# Substitutions in an antibody Fv against an Arsenicibacter rosenii protein

The target was the polymerase nucleotidyl transferase domain-containing protein of Arsenicibacter rosenii.

Target sequence: MPYGAVVLPPETVSEVFVWNEQRQRLWDSYLCFKRKLRDLLLVDCRYWIDGSFSTKKDNPGDIDIVVLIPYEEFTKNIDQLKLLRRSVADVDCYFVETFPPEHPRYNIAKADELTWYYFFRTDRRKRLKGFIEINW

Starting Fv, numbered sequentially along each chain: VH: EVQLQQSGVELVRAGSSVKMSCKASGYTLTDFAMNWVKQRPGQGLEWIGYNDPYYGKIAYNEKFKGKTTLTVDKSSSTAYMQLRSLTSEDSAVYFCARALGWISPGVLGYWGQGTTLTVSS VL: DIQMTQIPSSLSASLGDRVSISCRASQDISRYLNWYQQKPDGTIKLLIYFNYMLNSGVPSRFSGSGSGTDYSLTISNLEQEDIATYFCQQSFDDPYTFGGGTKLEIK

The predicted pose of the binder on its target:
């Protein structure tokens, strides 16, 4: 996998990363989470997928995601987003609030986004790696 | 450099109130939630609550609701915690702690040095 | 409220050792698990957040592991400055509760 974010359509992620029953179970959990989030929000979100699911490991234990949520939807739904984090087993979810460049909070939020980007771009031995971005 | 400078030692009588300060420098006070944490002598840490001035949200641990008031003064870059109706149970070190990120108020990235409160009968 | 159970309450080890501290949550906290160090002078700093993220300036000999309800802090190659009390804390849901602490001493 190339270094950094690799932007893939959902069907490609399924074809490449779902090669056994455990991975199908995690992918189904992610799709369940995504469906619940879509029901809550008015806009599509960017998803980053990392952890052992994005590796060659046959039996990852969970799927790690970051959801990049536009600030209007994040602020409006913050309490329901907290509940959503608890609603799907096997999905470890983190939220990053995003702002347009002209917004006063853009630079602060971008710094937080970059922190997650570099965390997902490195493994636990601080070597560079890729991770998956899904734009729905 | 982010720094949180807390007010000094407080010795107060039971039944009275105290207001502790936490002066912030190295960032804009209203950009991040300010948390408060209690530590009784030789004991663990207990989360009191936070004030997030950007969202206009104040959250309290239910144990401290009614006991505690959290405020900020933007012009002096200072966060405050007031404790009322003091008892010996309130004798502790109190820390202010700034959230590490603006959307994760409970991750305590920067800590003040603590204010020691002793409540006498 | 989410209860955090931290084991052991105290730990004695030698320089260069590898030690681990256990933290268990009363419910799944999805790796919203943070570790703090309190030095003997009372000062506190964040070591690790979201179970995996090393805070700025924290040596790489500190690491977090675990998921769900069970988490660990590992300190490899123990050094003198690691004498401290260590606390886990969940930041998944308020009130943001702490473990009881682990006092680490060098023998």
């Amino acid at each position: 996998m190339p270094y950094g974010a690799v932007v893939l359509p959902p069907e490609t992620v399924s074809e490449v990363f779902v090669w056994n029953e455990q991975r199908q179970r995690l992918w189904d959990s992610y799709l369940c989470f995504k469906r619940k989030l879509r029901d809550l929000l008015l806009v599509d979100c960017r998803y980053w997928i990392d952890g052992s699911f994005s590796t060659k490991k046959d039996n990852p234990g969970d799927i790690d995601i970051v959801v990049l949520i536009p600030y209007e939807e994040f602020t409006k739904n913050i309490d329901q987003l907290k509940l959503l984090r608890r609603s799907v087993a096997d999905v470890d979810c983190y939220f990053v609030e995003t702002f347009p460049p002209e917004h006063p909070r853009y630079n602060i939020a971008k710094a937080d986004e970059l922190t997650w980007y570099y965390f997902f771009r490195t493994d636990r031995r601080k070597r560079l790696k890729g991770f998956i971005e899904i734009n729905w | 450099e982010v720094q949180l400078q807390q007010s000094g030692v407080e010795l107060v009588r039971a039944g009275s109130s105290v207001k502790m300060s936490c002066k912030a420098s190295g960032y804009t006070l209203t950009d991040f939630a300010m948390n408060w944490v209690k530590q009784r002598p030789g004991q663990g840490l207990e989360w009191i609550g936070y004030n997030d001035p950007y969202y206009g949200k104040i959250a309290y641990n239910e144990k401290f609701k009614g006991k505690t008031t959290l405020t900020v003064d933007k012009s002096s870059s200072t966060a405050y915690m007031q404790l009322r109706s003091l008892t010996s149970e309130d004798s502790a070190v109190y820390f202010c702690a700034r959230a590490l990120g603006w959307i994760s108020p409970g991750v305590l990235g920067y800590w003040g040095q603590g204010t020691t409160l002793t409540v006498s009968s | 409220d989410i209860q955090m159970t931290q084991i052991p309450s105290s730990l004695s080890a030698s320089l260069g050792d590898r030690v681990s501290i256990s933290c268990r949550a009363s419910q799944d906290i999805s790796r919203y698990l943070n570790w703090y160090q309190q030095k003997p002078d009372g000062t506190i700093k964040l070591l690790i957040y979201f179970n995996y993220m090393l805070n700025s300036g924290v040596p790489s000999r500190f690491s977090g592991s675990g998921s769900g309800t069970d988490y660990s802090l590992t300190i490899s190659n123990l050094e003198q400055e690691d004498i401290a009390t260590y606390f886990c804390q969940q930041s998944f849901d308020d009130p943001y509760t702490f473990g009881g602490g682990t006092k680490l001493e060098i023998k």

All structures and binding outcomes here were computed, not measured.

## Round 1: VH F32L/Y55K and VL S30R/M53A

VH F32 lay against target I108, while VH Y55 touched T75 and hydrogen-bonded to E97. VL S30 grazed target V91, D92 and Y94, and VL M53 met T115 and F119. Swapping in all four gave a far weaker predicted binder than the starting design. It could not be placed reliably, and no single substitution could be blamed.

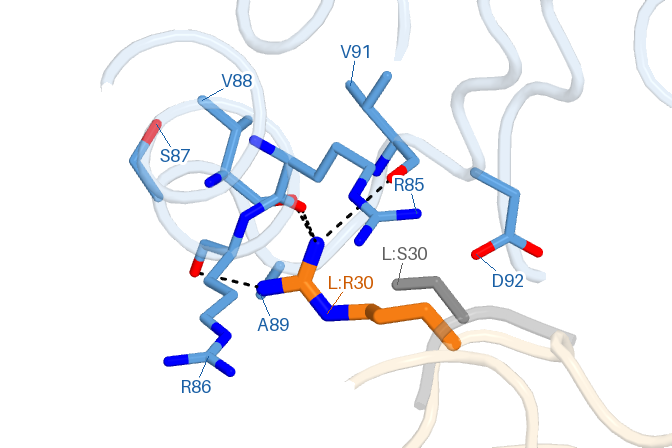
VL S30R near target R85, V91 and D92, with the old side chain gray, the new one orange and target residues blue. Dashes in these pictures mark polar contacts in a single prediction; the text counts only contacts that most of the models share.

## Round 2: VH F32V/Y54W and VL S30G/F92E

VH F32 and Y54 contacted target I108 and R105, respectively, and VL S30 brushed D92. VL F92 rested on target R85 and R86, its backbone hydrogen-bonding to R85. The variant was predicted to be a much poorer binder. Its position was uncertain, though removing two aromatic rings may have cost packing.

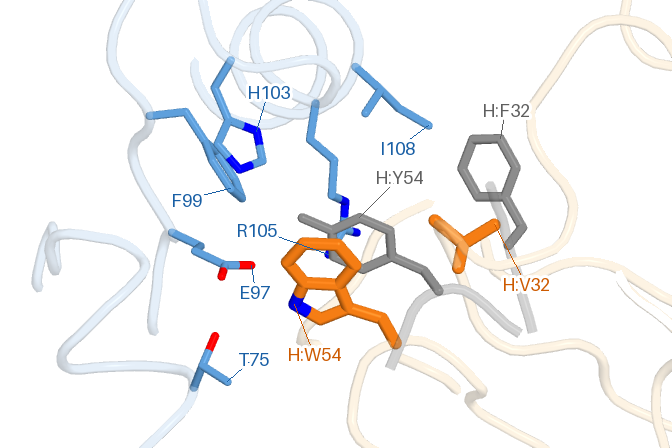
VH F32V/Y54W near target F99, R105 and I108.

## Round 3: VH F32L and VL R31Y/Y32F/Y49V

VL R31 formed salt bridges with target D62, D64 and D92. VL Y32 lay against target R85 and Y94 and hydrogen-bonded to the C93 backbone. VH F32 met target I108, and framework VL Y49 skimmed T115. The prediction flagged a large affinity loss. No dependable complex emerged; the missing charge and hydroxyl were both plausible causes.

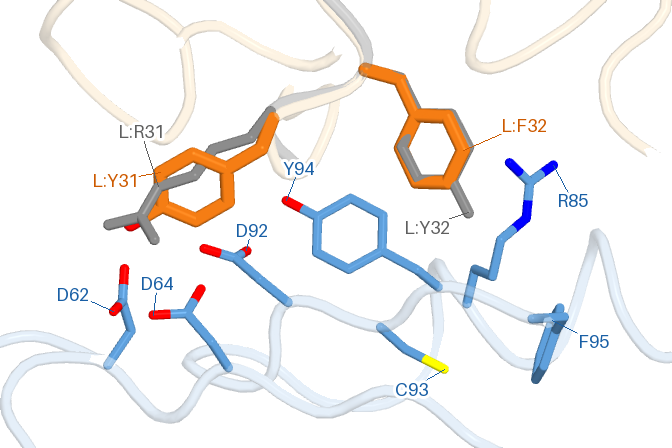
VL R31Y/Y32F overlaid on the earlier pose, near target D62, D64, D92 and C93.

## Round 4: VL R31P

This substitution changed only the CDR-L1 arginine facing target D62, D64 and D92. Given proline, predicted binding dropped sharply. The binding geometry was unresolved, but proline cannot form salt bridges and may also have distorted the loop.

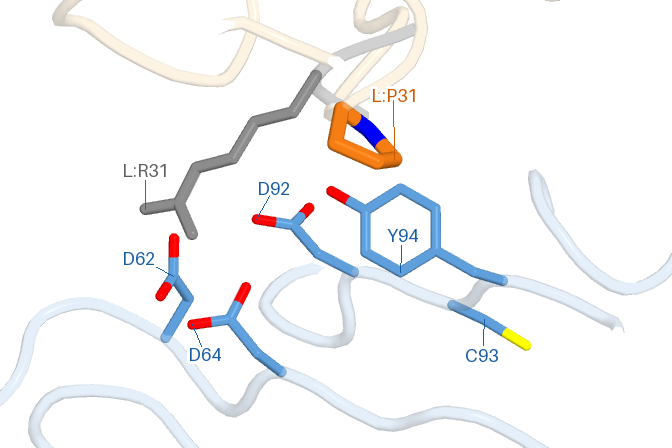
VL R31P overlaid on the earlier pose, near target D62, D64 and D92.

## Round 5: VL R31Y

Tyrosine replaced the same arginine beside the three target aspartates. For this variant, predicted affinity fell far below the best design so far, again without a reliable placement. Two very different neutral residues had fared alike, suggesting that this acidic cluster needed a positive charge.

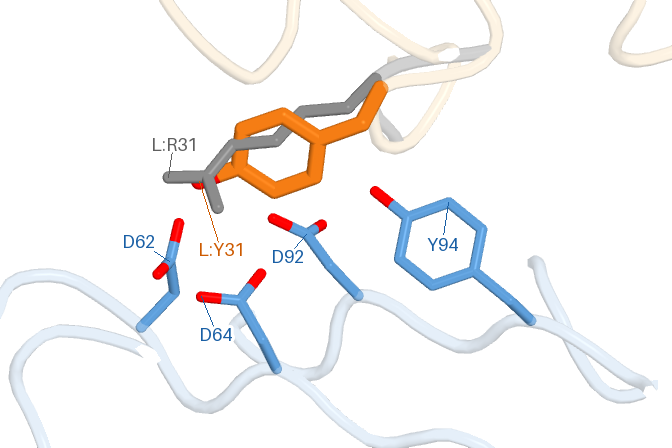
VL R31Y overlaid on the earlier pose, near target D62, D64 and D92.

## Round 6: VL Y32L

VL Y32 contacted target R85, Y94 and the C93 backbone. With leucine swapped in, the binder ended up weaker in the prediction. Its contacts were uncertain, but leucine offers neither a flat ring nor a hydroxyl, and either could have mattered.

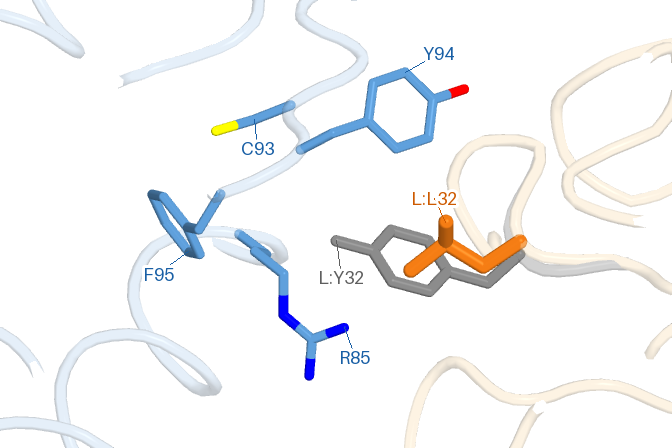
VL Y32L overlaid on the earlier pose, near target R85, C93 and Y94.

## Round 7: VL Y52N/M53Q

In CDR-L2, VL Y52 lay against target F119 and R124, hydrogen-bonding to the latter, while VL M53 touched T115 and F119. The pair likely made a poorer binder, by prediction. No trustworthy arrangement was found; two polar amides may have covered target F119 poorly.

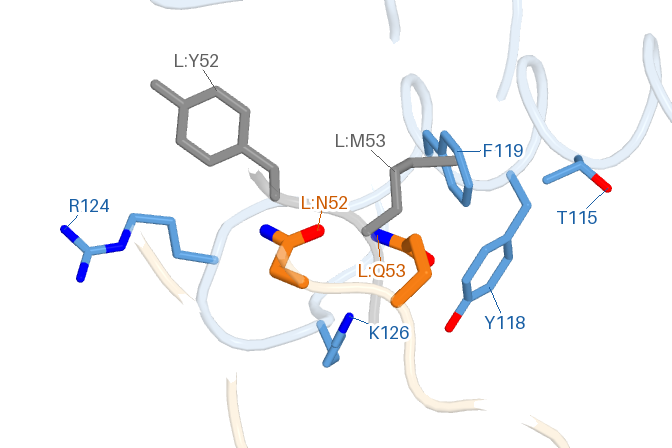
VL Y52N/M53Q near target T115, F119 and R124.

## Round 8: VH W102R/V107L

In CDR-H3, VH W102 touched target E97, F99, R105, I108 and A109, whereas VH V107 had no lasting contact. The prediction flagged little change in affinity, and the starting design was kept.

VH R102 formed a salt bridge with target E97 and touched F99, but sat near the positive R105. VH L107 made no lasting contact either, and VH D31 lost its backbone hydrogen bond to target R105. Gains and losses may have cancelled, but the tryptophan appeared replaceable.

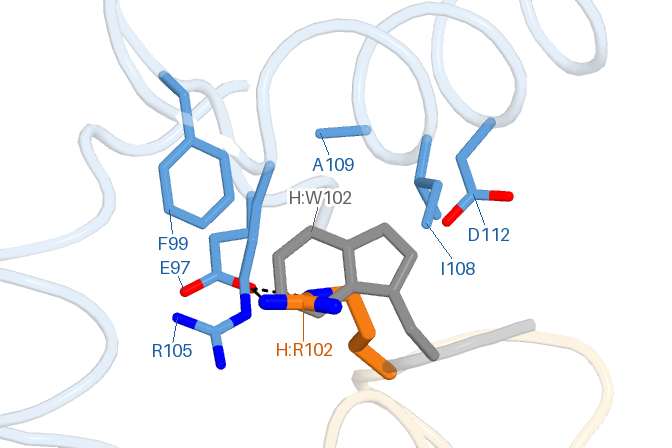
VH W102R near target E97, F99 and R105.

## Round 9: VL S30G

VL S30 made only glancing contact with target V91, D92 and Y94. Given glycine, predicted binding dropped steeply, and the complex could not be modelled with confidence. Such light contacts did not explain the loss. Glycine may have loosened the loop carrying VL R31 and Y32.

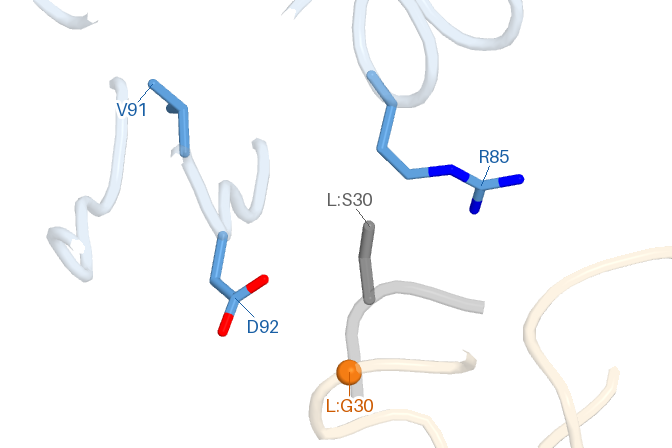
VL S30G near target R85, V91 and D92.

## Round 10: VL M53L/F92G

VL M53 met target T115 and F119, and VL F92 lay along R85 and R86. For this variant, predicted affinity fell greatly, with no settled placement. Removing the ring was the more drastic chemical change, but its effect was not isolated.

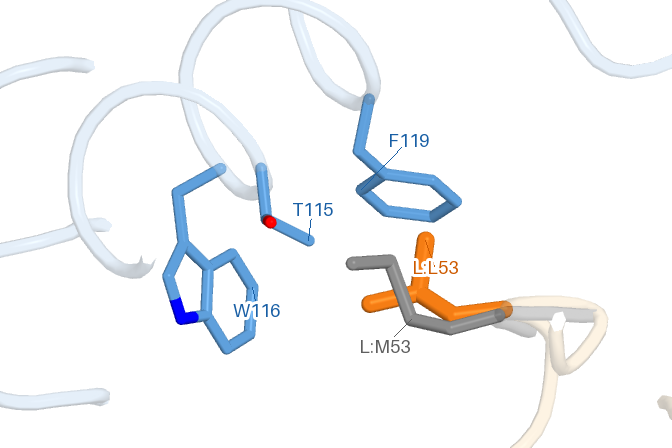
VL M53L overlaid on the earlier pose, near target T115, W116 and F119.

## Round 11: VH F32M/Y54E

VH F32 rested on target I108 and VH Y54 on R105. Swapping in methionine and glutamate left a much weaker predicted binder whose position was unclear. Glutamate might have paired with target R105, but any benefit apparently failed to offset losing two rings.

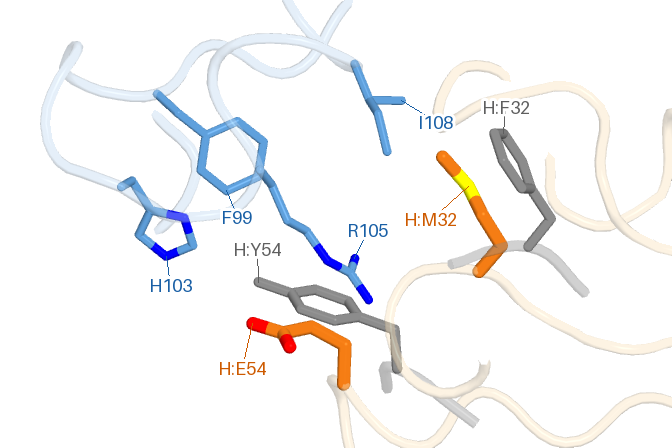
VH F32M/Y54E near target F99, R105 and I108.

## Round 12: VH W102S

Serine replaced the tryptophan that spanned target E97, F99, R105, I108 and A109. The result was predicted to be a far better binder and became the best design so far.

VH S102 hydrogen-bonded to target D112 through both side chain and backbone. VH Y55 gave up touching target T75 and settled against E97. The small residue probably let CDR-H3 sit where it could satisfy the aspartate, which seemed worth more than the tryptophan's broad contact.

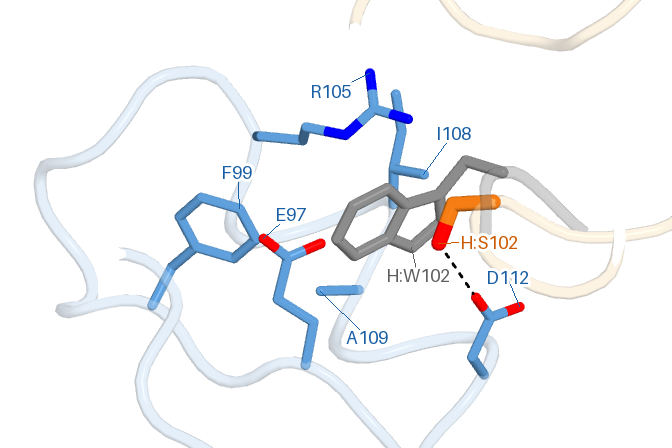
VH W102S near target E97, R105, I108 and D112.

## Round 13: VH G101L and VL R31K

VH G101 just reached target D112, and VL R31 bridged D62, D64 and D92. The prediction flagged an affinity gain, and both substitutions were carried forward with VH W102S.

VH L101 pressed against target D112. VL K31 kept all three salt bridges and added close contact with target D92. Either could have supplied the gain, but lysine's retained bridges supported the idea that charge mattered more than arginine's shape.

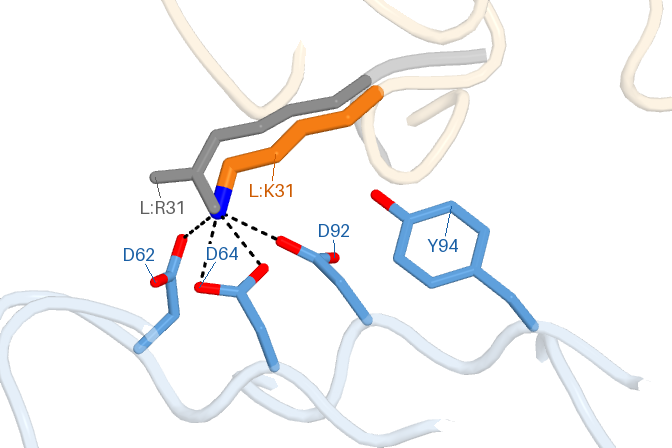
VL R31K near target D62, D64 and D92.

## Round 14: VH Y54D

VH Y54, in CDR-H2, lay against target R105. Given aspartate, predicted binding dropped far below the round 13 design.

VH D54 kept that contact and added a salt bridge, but its neighbours suffered. VH Y55 lost its contacts with target F74 and I78, while VH K57 lost its bridge to D79 and approached the positive K82. One new ion pair seemed to have come at the price of a displaced loop.

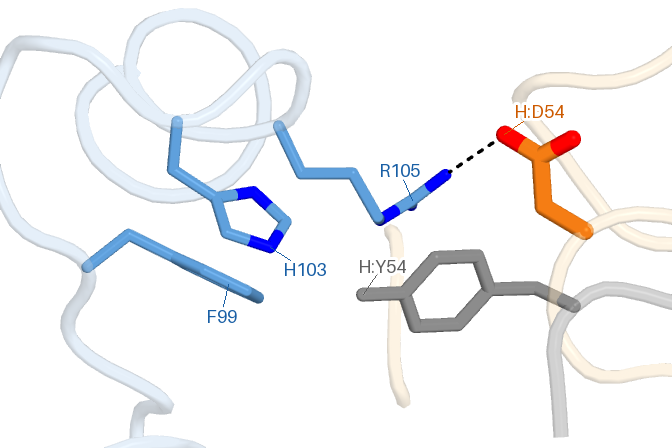
VH Y54D near target F99, H103 and R105.

## Round 15: VH F32M and VL F50Y

VH F32 touched target I108, and VL F50 lay against Y94 and W116. For this variant, predicted affinity fell. VL Y50 kept both aromatic partners, whereas VH M32 only grazed target I108. Poorer packing was a plausible cause, though a cost from the added hydroxyl could not be excluded.

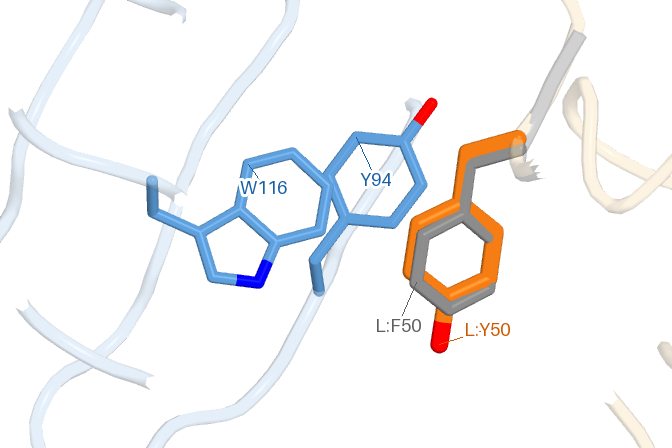
VL F50Y near target Y94 and W116.

## Round 16: VH D31S and VL S30L/Y32H/F92Y

VH D31 had a salt bridge and backbone hydrogen bond to target R105 and touched I108. VL S30 now rested on target D92, VL Y32 engaged R85, C93 and Y94, and VL F92 met R85 and R86. Swapping in all four produced a far weaker predicted binder.

VH S31 kept only the backbone bond, and VL H32 only the target Y94 contact. VL L30 traded target D92 for a backbone bond to Y94, while VL Y92 preserved the old contacts. The losses probably outweighed a new bridge between VL D93 and target K82.

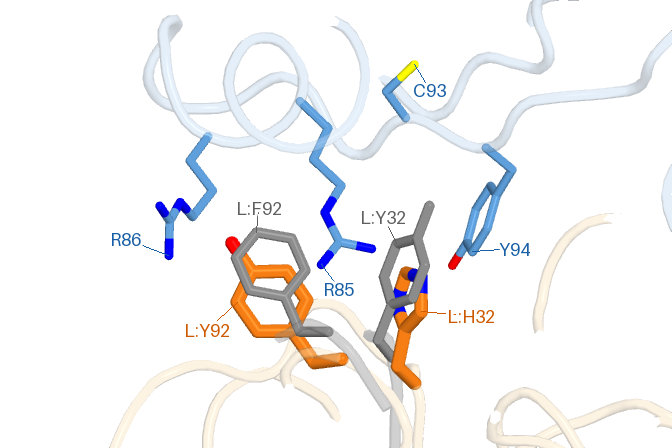
VL Y32H/F92Y near target R85, R86, C93 and Y94.

## Round 17: VH Y55H/I103V and VL Q27F/Y52R

VH Y55 touched target F74 and I78 and hydrogen-bonded to E97, while VH I103 met F74, F95, V96 and E97. VL Q27 had no stable partner, and VL Y52 touched target F119. The combination was predicted to bind better than the round 13 design and was kept.

VH H55 preserved the tyrosine's interactions and lay closely against target E97, while VH V103 retained only F74 and E97. VL F27 reached target R86, and VL R52 lay against F119 and R124 despite the like charge. VH Y54 also gained target F99. The added packing may have helped, but no substitution could be credited alone.

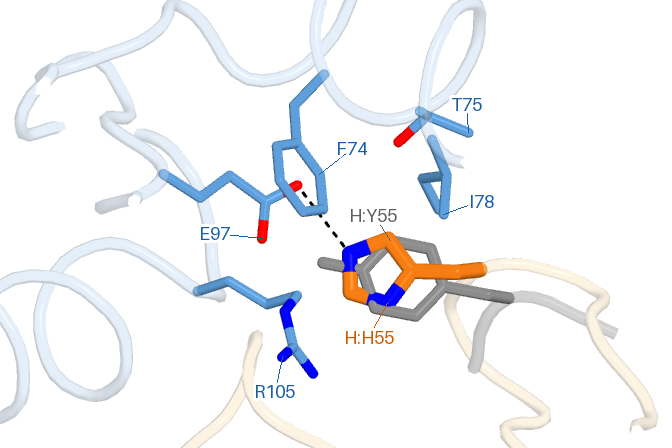
VH Y55H near target F74, I78 and E97.

## The best design and what the target favored

The best design overall carried VH Y55H/G101L/W102S/I103V and VL Q27F/R31K/Y52R. It had a confidently modelled interface and was predicted to bind far better than the start.

Final sequence: VH: EVQLQQSGVELVRAGSSVKMSCKASGYTLTDFAMNWVKQRPGQGLEWIGYNDPYHGKIAYNEKFKGKTTLTVDKSSSTAYMQLRSLTSEDSAVYFCARALLSVSPGVLGYWGQGTTLTVSS VL: DIQMTQIPSSLSASLGDRVSISCRASFDISKYLNWYQQKPDGTIKLLIYFNRMLNSGVPSRFSGSGSGTDYSLTISNLEQEDIATYFCQQSFDDPYTFGGGTKLEIK

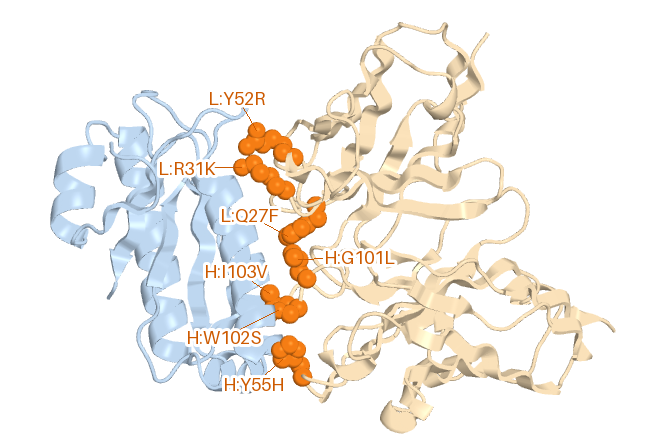
The final complex, with the target pale blue, the binder pale orange and side chains that differ from the start as orange spheres.

The predictions most clearly favored a positive side chain at VL 31, facing target D62, D64 and D92, and a small hydrogen-bonding residue at VH 102, facing D112. They also favored tyrosine at VL 32 against target R85, C93 and Y94, serine at VL 30 beside D92, and an aromatic ring at VH 54 against R105.

Evidence from combined substitutions was less direct. It supported phenylalanine at VH 32 for target I108, a hydrogen-bonding ring at VH 55 for F74, I78 and E97, and aspartate at VH 31 for R105. It also supported nonpolar side chains at VL 50 and 53 for target Y94, W116 and F119, and a ring at VL 92 for R85 and R86.

The predictions argued against neutral residues at VL 31, glycine at VL 30, leucine at VL 32, and trading the VH 54 ring for an acid, even when that created a salt bridge.